# Shaping a minibinder for a SnoaL-like protein

The target was a SnoaL-like domain-containing protein from Streptomyces.

Target sequence: MTVPTSREVLEGFLSALQAHGARQAFERYAVEDYVQHNPNAGKGREGAIAYLEEEAAKGGRATVKRIIGDGEMVALHLHMEFADGSPDLAIVDIWRVENGKLVEHWGVAQEISKASVSAMF

Starting binder: MSLAELSQRLYRILMEAESGEEAIRRIDELLEEAKDVDPKKRAFYGESARRAAKEIDNGDRIKILRVLFFPFL

The two are predicted to dock like this:
């Protein structure tokens, strides 16, 4: 078994999220003391799981636009749409990866404007 | 059925189906089984899955993997 790249770790995590849900994906791909910088999430891997399960219950669709990086850091650029009609978001999620595991996460979001002069993706 | 279960089963259909037509048929059957899911959320996920099903006939399932049925990470 070769050591996976940070991109491969992220892609495996995203596949596991779709196939098996947040708990299985985080338990497989993230360390227990996972650091989440989203102010709305609780502490550690368990806080991240609870946050994502709560958000997933609202219903949404993430379309991946770009995956950037392949060293210690990997970023995901995506278009987020919500089932409840909330405004779409352009999101960048950033992870630090160590030893084949997600260890730390940051995110930024910008509302998508239909009035934007330039395409936002 | 939970929204998470619906999402996971839709993903399986998209990865297993041999054609977009087969996928759409199976998606529609699953949505009939999922009548206890909030109608708005069910319709949203159904539309998402039907859109992704079009990529099956284009021979590019990588595009399907790039459409994820969950909100903000």
């Amino acid at each position: 078994m070769t050591v996976p790249t940070s991109r491969e770790v992220l892609e495996g995590f995203l596949s596991a999220l779709q196939a098996h849900g947040a708990r299985q994906a985080f338990e497989r791909y993230a360390v227990e003391d996972y650091v989440q910088h989203n102010p709305n999430a609780g502490k550690g891997r368990e806080g991240a799981i609870a946050y994502l399960e709560e958000e997933a219950a609202k219903g949404g669709r993430a379309t991946v636009k770009r995956i950037i990086g392949d060293g210690e850091m990997v970023a995901l650029h995506l278009h987020m749409e919500f089932a409840d009609g909330s405004p779409d978001l352009a999101i960048v999620d950033i992870w630090r990866v160590e030893n084949g595991k997600l260890v730390e996460h940051w995110g930024v979001a910008q509302e998508i404007s239909k009035a934007s002069v330039s395409a936002m993706f | 059925m939970s929204l998470a279960e619906l999402s996971q089963r839709l993903y399986r259909i998209l990865m297993e189906a041999e054609s977009g037509e087969e996928a759409i048929r199976r998606i529609d059957e699953l949505l009939e089984e999922a009548k206890d899911v909030d109608p708005k959320k069910r319709a949203f996920y159904g539309e998402s899955a039907r859109r992704a099903a079009k990529e099956i006939d284009n021979g590019d399932r990588i595009k399907i993997l790039r459409v994820l049925f969950f909100p903000f990470l």

All structures and outcomes here came from computational predictions, not from measurements.

## Helix 3 and the binder's tail

Round 1 introduced K41R, F44Y and V67Y into the binder, and what followed was far looser predicted binding. Lys41 had hydrogen-bonded to the backbone of target Ala57, Phe44 had rested against target Gly60, Arg61 and Glu81 through Ala83, and Val67 had touched target Arg61. The variant could not be placed reliably on the target. Larger side chains may have crowded a close fit, but no single replacement could be blamed. The starting design remained the incumbent, the best so far.

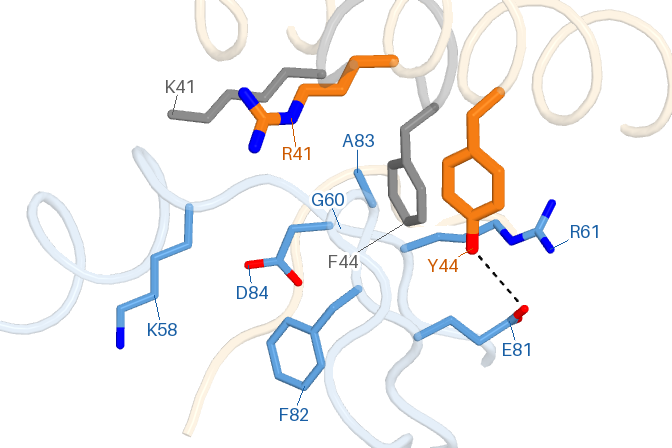
F44Y and K41R near target Lys58, Gly60, Arg61 and Phe82, with old side chains gray, new ones orange and target residues blue. The close-ups each come from a single predicted structure, whose polar contacts are dashed; some don't hold up in repeat predictions, and the text doesn't count them.

In round 2, A52L seemed to enhance predicted affinity and was carried forward. Neither alanine nor leucine at this helix 3 position kept in contact with the target. Elsewhere, target Gln18 gained a hydrogen bond to the backbone of binder Val67 and traded packing with binder Leu68 for Phe69. The larger hydrophobic side chain may have acted indirectly, by adjusting the binder's own packing.

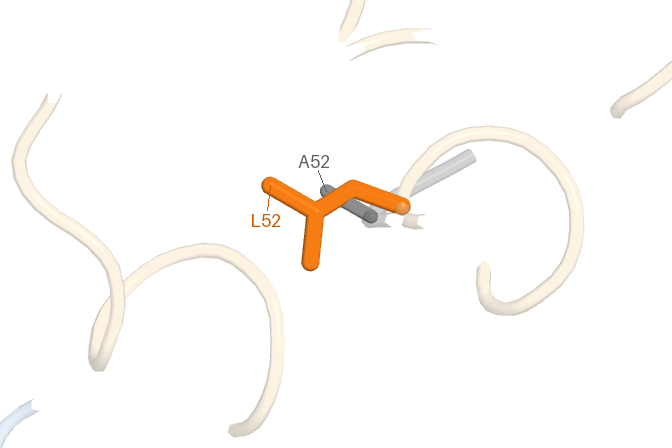
A52L, with no target residue near enough to draw.

With the incumbent as the baseline, F70I and F72P raised predicted affinity in round 3, and both were kept. In the tail, Ile70 preserved the contact with target Leu17 and the backbone hydrogen bond with target Gly60. Phe72 had reached target residues including Phe13, Leu14, Leu76 and Trp95, whereas Pro72 lay against target Met80, Phe82 and Ile91. Binder Arg12 also began to engage target Ala19. Proline may have stiffened the tail usefully, though its effect was not separated from the isoleucine's.

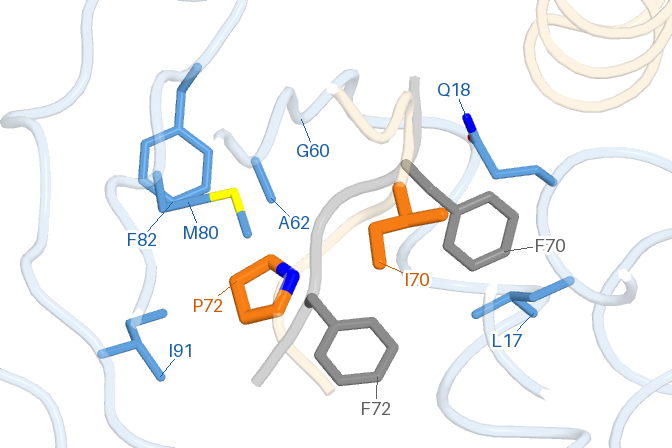
F72P and F70I with target Leu17, Gly60, Met80, Phe82 and Ile91.

Round 4 brought in L14F, D36E and R66K, and modelled binding became much looser. Binder positions 14 and 36 had no lasting target contact in either form, while Lys66 reproduced arginine's packing and backbone hydrogen bond with target Val64. Binder Arg12, Tyr45 and Val67 lost contacts, but those at the replaced sites did not explain the drop.

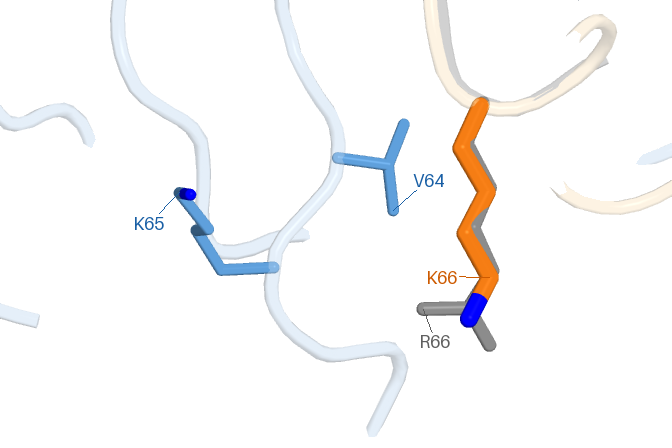
R66K beside target Val64 and Lys65.

P71H, in round 5, appeared to diminish predicted affinity. Pro71 had nestled against Leu52, Glu55 and Ala56 on a target helix. Histidine kept only Glu55 of these and reached target Phe82. A compact, nonpolar ring that restrains the backbone probably suited this spot better than a larger, polar one.

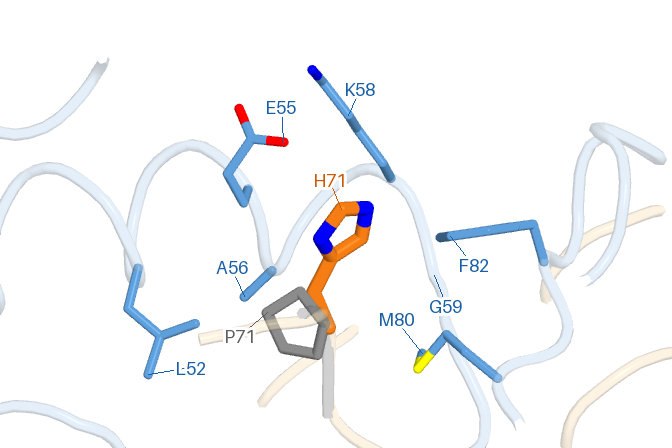
P71H among target Leu52, Glu55, Ala56 and Phe82.

## The margins of the interface

Against the incumbent, round 6's M15K, E29A and R51E lowered computed affinity. Binder positions 15 and 29 made no consistent target contact before or after. Arg51 had sat close to target Arg61, so reversing its charge might have turned repulsion into attraction, but Glu51 formed no salt bridge. Meanwhile, binder Arg12 lost its hold on target Ala19.

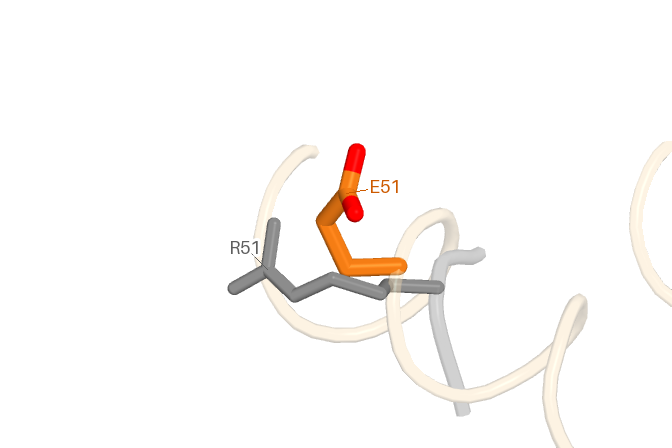
R51E, with no target residue within drawing range.

When round 7 introduced M15K alone, the prediction was looser binding. Methionine had no regular partner on the target, and lysine only grazed target Ser15, while binder Arg12 again stopped packing against target Ala19. Exchanging a hydrophobic side chain for a charged one may have disturbed how helix 1 sat.

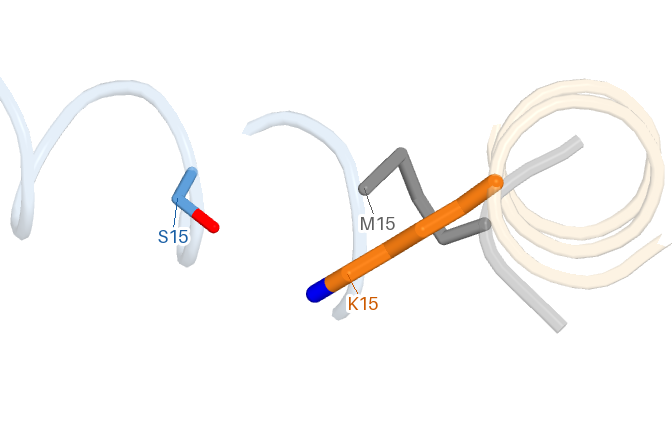
M15K next to target Ser15.

S19N seemed to leave predicted affinity intact in round 8. Both small polar residues stayed clear of the target in this binder loop, and the round 3 design remained the incumbent.

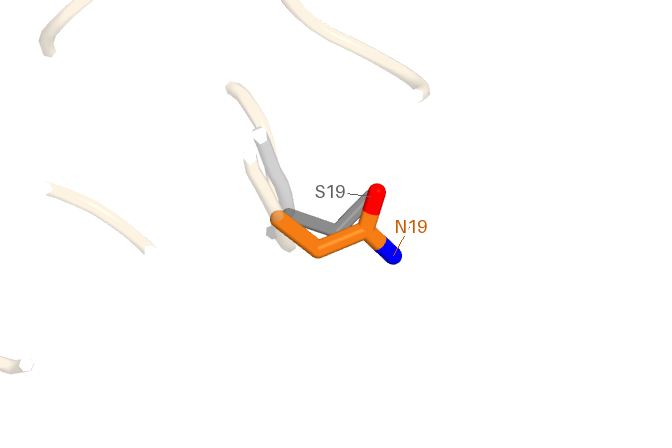
S19N, without any target residue close enough to show.

Relative to that incumbent, R50Y, I64V and R66K raised modelled affinity in round 9, and all were adopted. Binder positions 50 and 64 lacked steady target contacts in both designs. Lys66 retained the backbone hydrogen bond with target Val64, which needs no particular side chain, but no longer packed against it. Binder Ile70 gained contacts with target Gln18 and Ala62, suggesting that the tail had resettled. The gain could not be assigned to any one replacement.

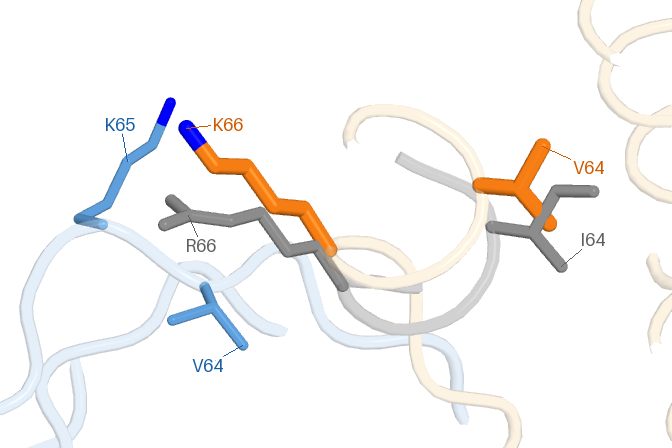
R66K and I64V near target Val64 and Lys65.

Round 10 introduced R42L and R51E, giving far looser predicted binding. Neither arginine nor leucine at binder position 42 engaged the target. Glu51 again removed the like-charge pairing with target Arg61 without finding a partner, and binder Arg12, Tyr45 and Ile70 each lost some packing. Helix 3 may have shifted, through either replacement or both.

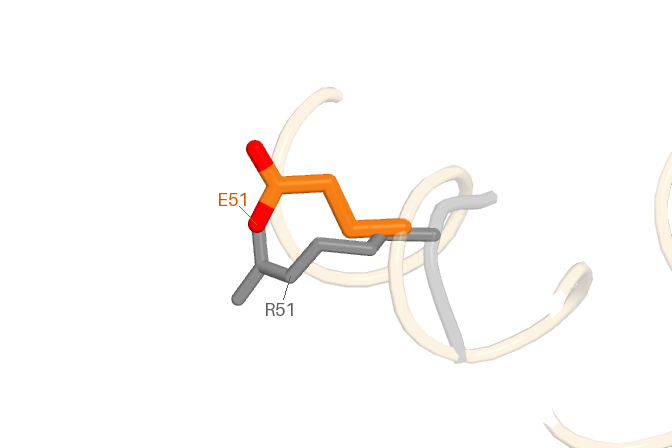
R51E, with no target residue close enough to appear.

## Helix 1, the strand and the outer loops

In round 11, R12K appeared to diminish computed affinity. Arg12 had leaned on target Ala19 and hydrogen-bonded to its backbone, and lysine did neither. Since the charge was unchanged, arginine's reach and broad hydrogen-bonding group were probably what mattered.

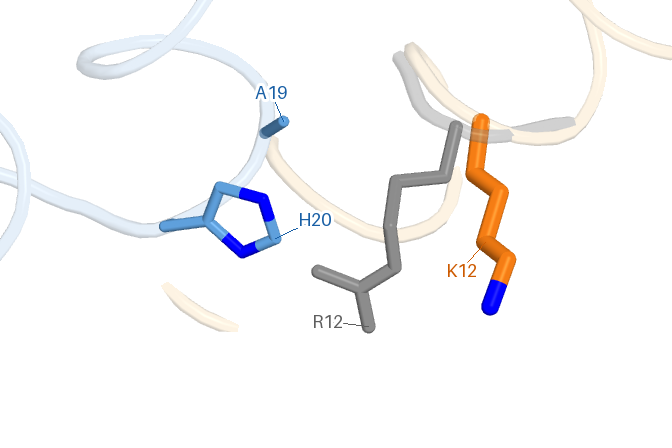
R12K beside target Ala19 and His20.

Compared with the incumbent, Y11F and F69M lowered predicted affinity in round 12. Phe11 still lay against target Gln18 and Ala19 but lacked the hydroxyl to hydrogen-bond with target Ser15. In the strand, Met69 kept the backbone bond to target Gln18 but lost the ring's packing against target Arg61. Either loss could have contributed.

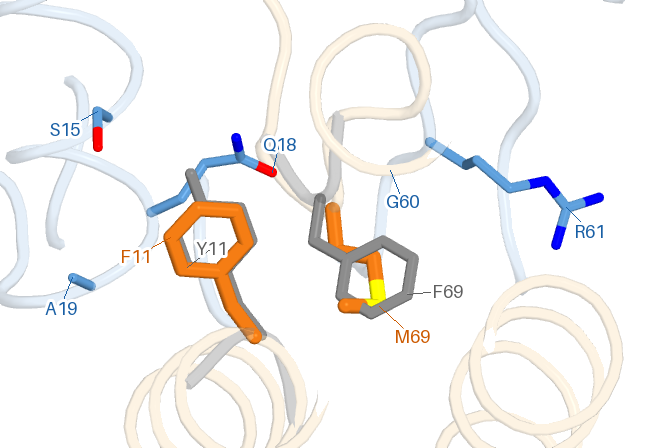
Y11F and F69M with target Ser15, Gln18, Ala19 and Arg61.

With D38E and D60N introduced in round 13, modelled binding held about steady. These binder loop positions had no persistent target contacts before or after, and the incumbent stayed.

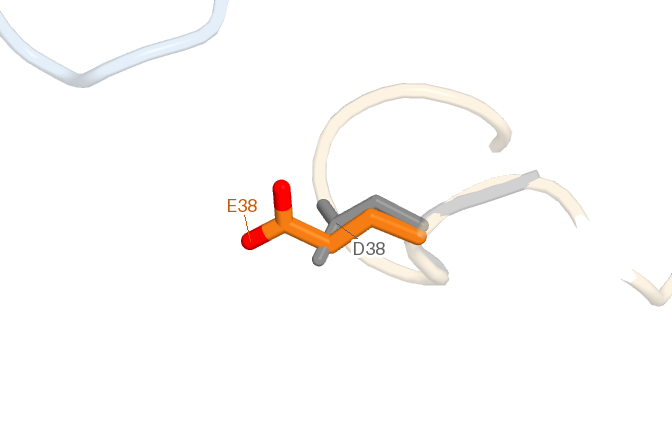
D38E, with no target residue near enough to include.

L14F, in round 14, seemed to diminish predicted affinity sharply. Neither side chain made steady contact with the target, yet binder Arg12 let go of target Ala19, and binder Tyr45 stopped packing against target Gly60. The bulky ring may have distorted the binder's own fold. This replacement could also have accounted for the drop in round 4.

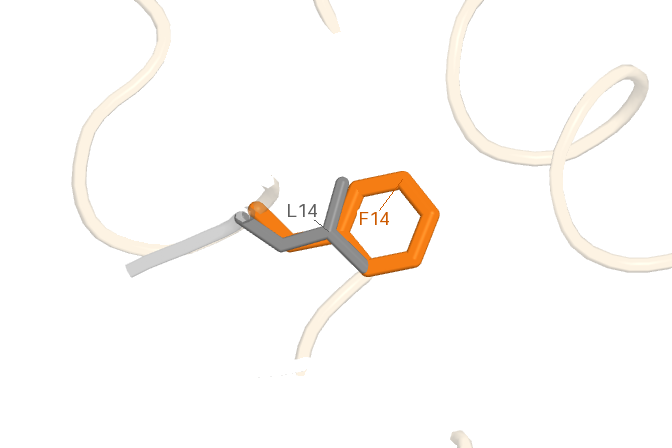
L14F, with no target residue in drawing range.

Taking the incumbent as the baseline, R12A and R51E lowered expected affinity in round 15. Alanine's methyl group made none of arginine's contacts with target Ala19, Glu51 again went unpaired, and binder Tyr11 lost its bond to target Ser15. The result fitted round 11, although Glu51 may have shared the cost.

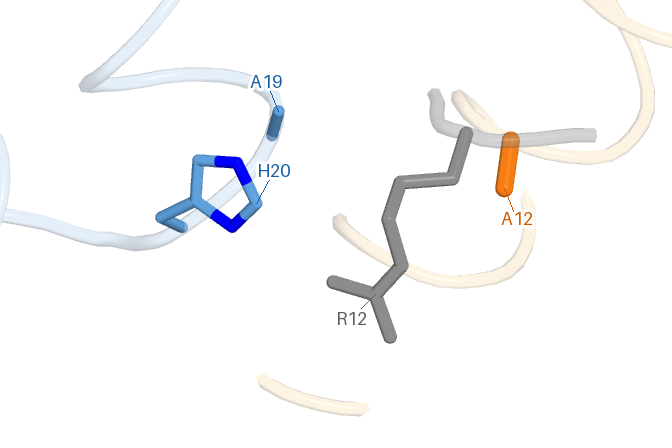
R12A near target Ala19 and His20.

Round 16 introduced S19N into the current incumbent, and predicted binding stayed about level. As before, neither residue engaged the target, and serine was retained.

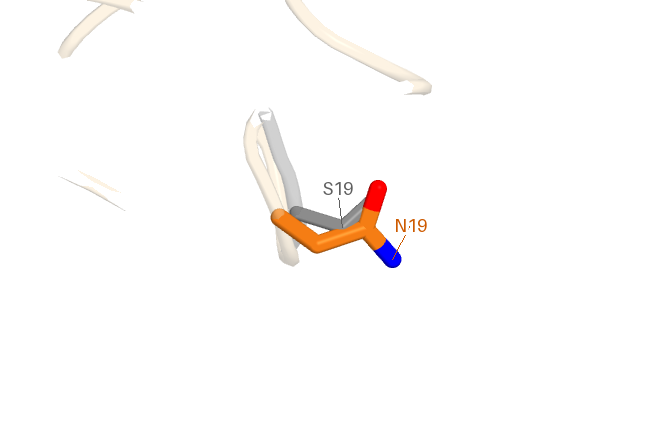
S19N, with no target residue close enough to draw.

## The faces of helices 3 and 1

In round 17, Y45A appeared to diminish modelled affinity greatly. Tyr45 had covered target Gly59 and Gly60 and hydrogen-bonded to the latter's backbone. Alanine lost all of this, and binder Lys41, Phe44 and Phe69 lost contacts too. Glycines leave the backbone exposed, which likely suited a flat ring bearing a hydroxyl.

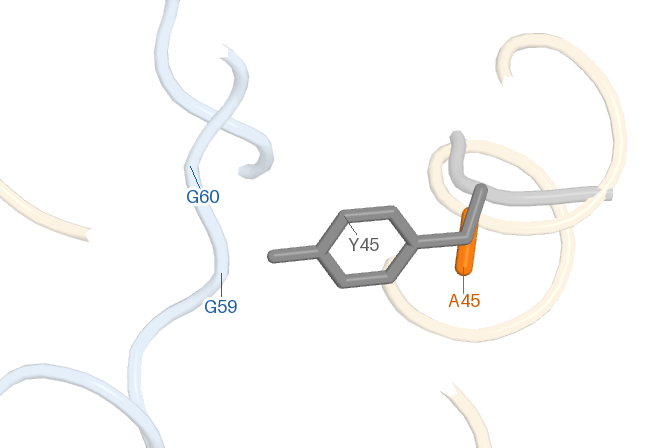
Y45A beside target Gly59 and Gly60.

Set against the incumbent, M15K, E29A and V37I lowered predicted affinity in round 18. Lys15 again just brushed target Ser15, binder positions 29 and 37 stayed out of contact, and binder Ile70 lost its packing with target Gln18 and Ala62. M15K had been unfavorable alone and was a plausible cause, but the other replacements were never isolated.

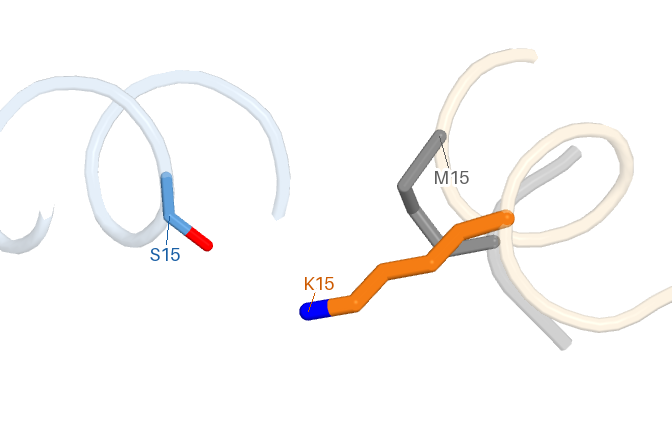
M15K near target Ser15.

## The whole interface

The best design was the one from round 9, carrying R50Y, A52L, I64V, R66K, F70I and F72P. It was predicted to bind far better than the start, with a confidently modelled interface.

Final binder: MSLAELSQRLYRILMEAESGEEAIRRIDELLEEAKDVDPKKRAFYGESAYRLAKEIDNGDRIKVLKVLFIPPL

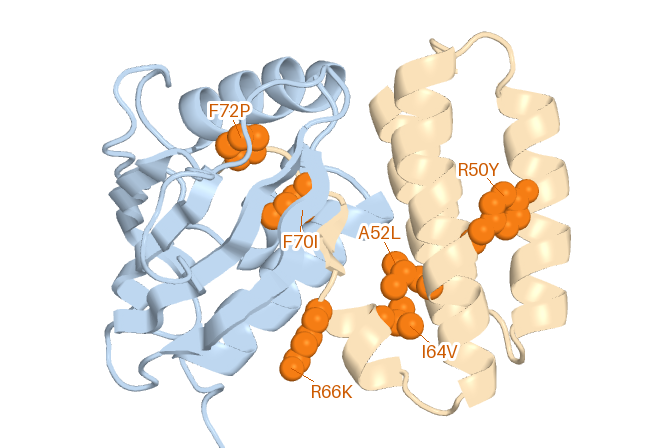
The final complex, with the target pale blue, the binder pale orange and side chains that differ from the start as orange spheres.

The predictions favored a binder whose backbone at positions 66, 68 and 70 paired with target Val64, Ala62 and Gly60. They also favored a nonpolar tail, with Ile70 against target Leu17, Pro71 against target Glu55 and Ala56, Pro72 against target Met80 and Phe82, and Leu73 against target Leu52 and Trp95.

Single replacements gave the clearest support to tyrosine at binder position 45 over the target's glycines, arginine at 12 reaching the backbone of target Ala19, and proline at 71. Binder Tyr11, with its hydroxyl on target Ser15, and the rings of Phe44 and Phe69 against target Arg61 also looked worth keeping, though they were only changed in combinations.

The predictions argued against a bulky aromatic at binder position 14 and lysine at 15, even though the original residues had no steady target contact. Glutamate at 51 was never tried alone, but it never paired with target Arg61, and every variant carrying it was predicted to bind more weakly.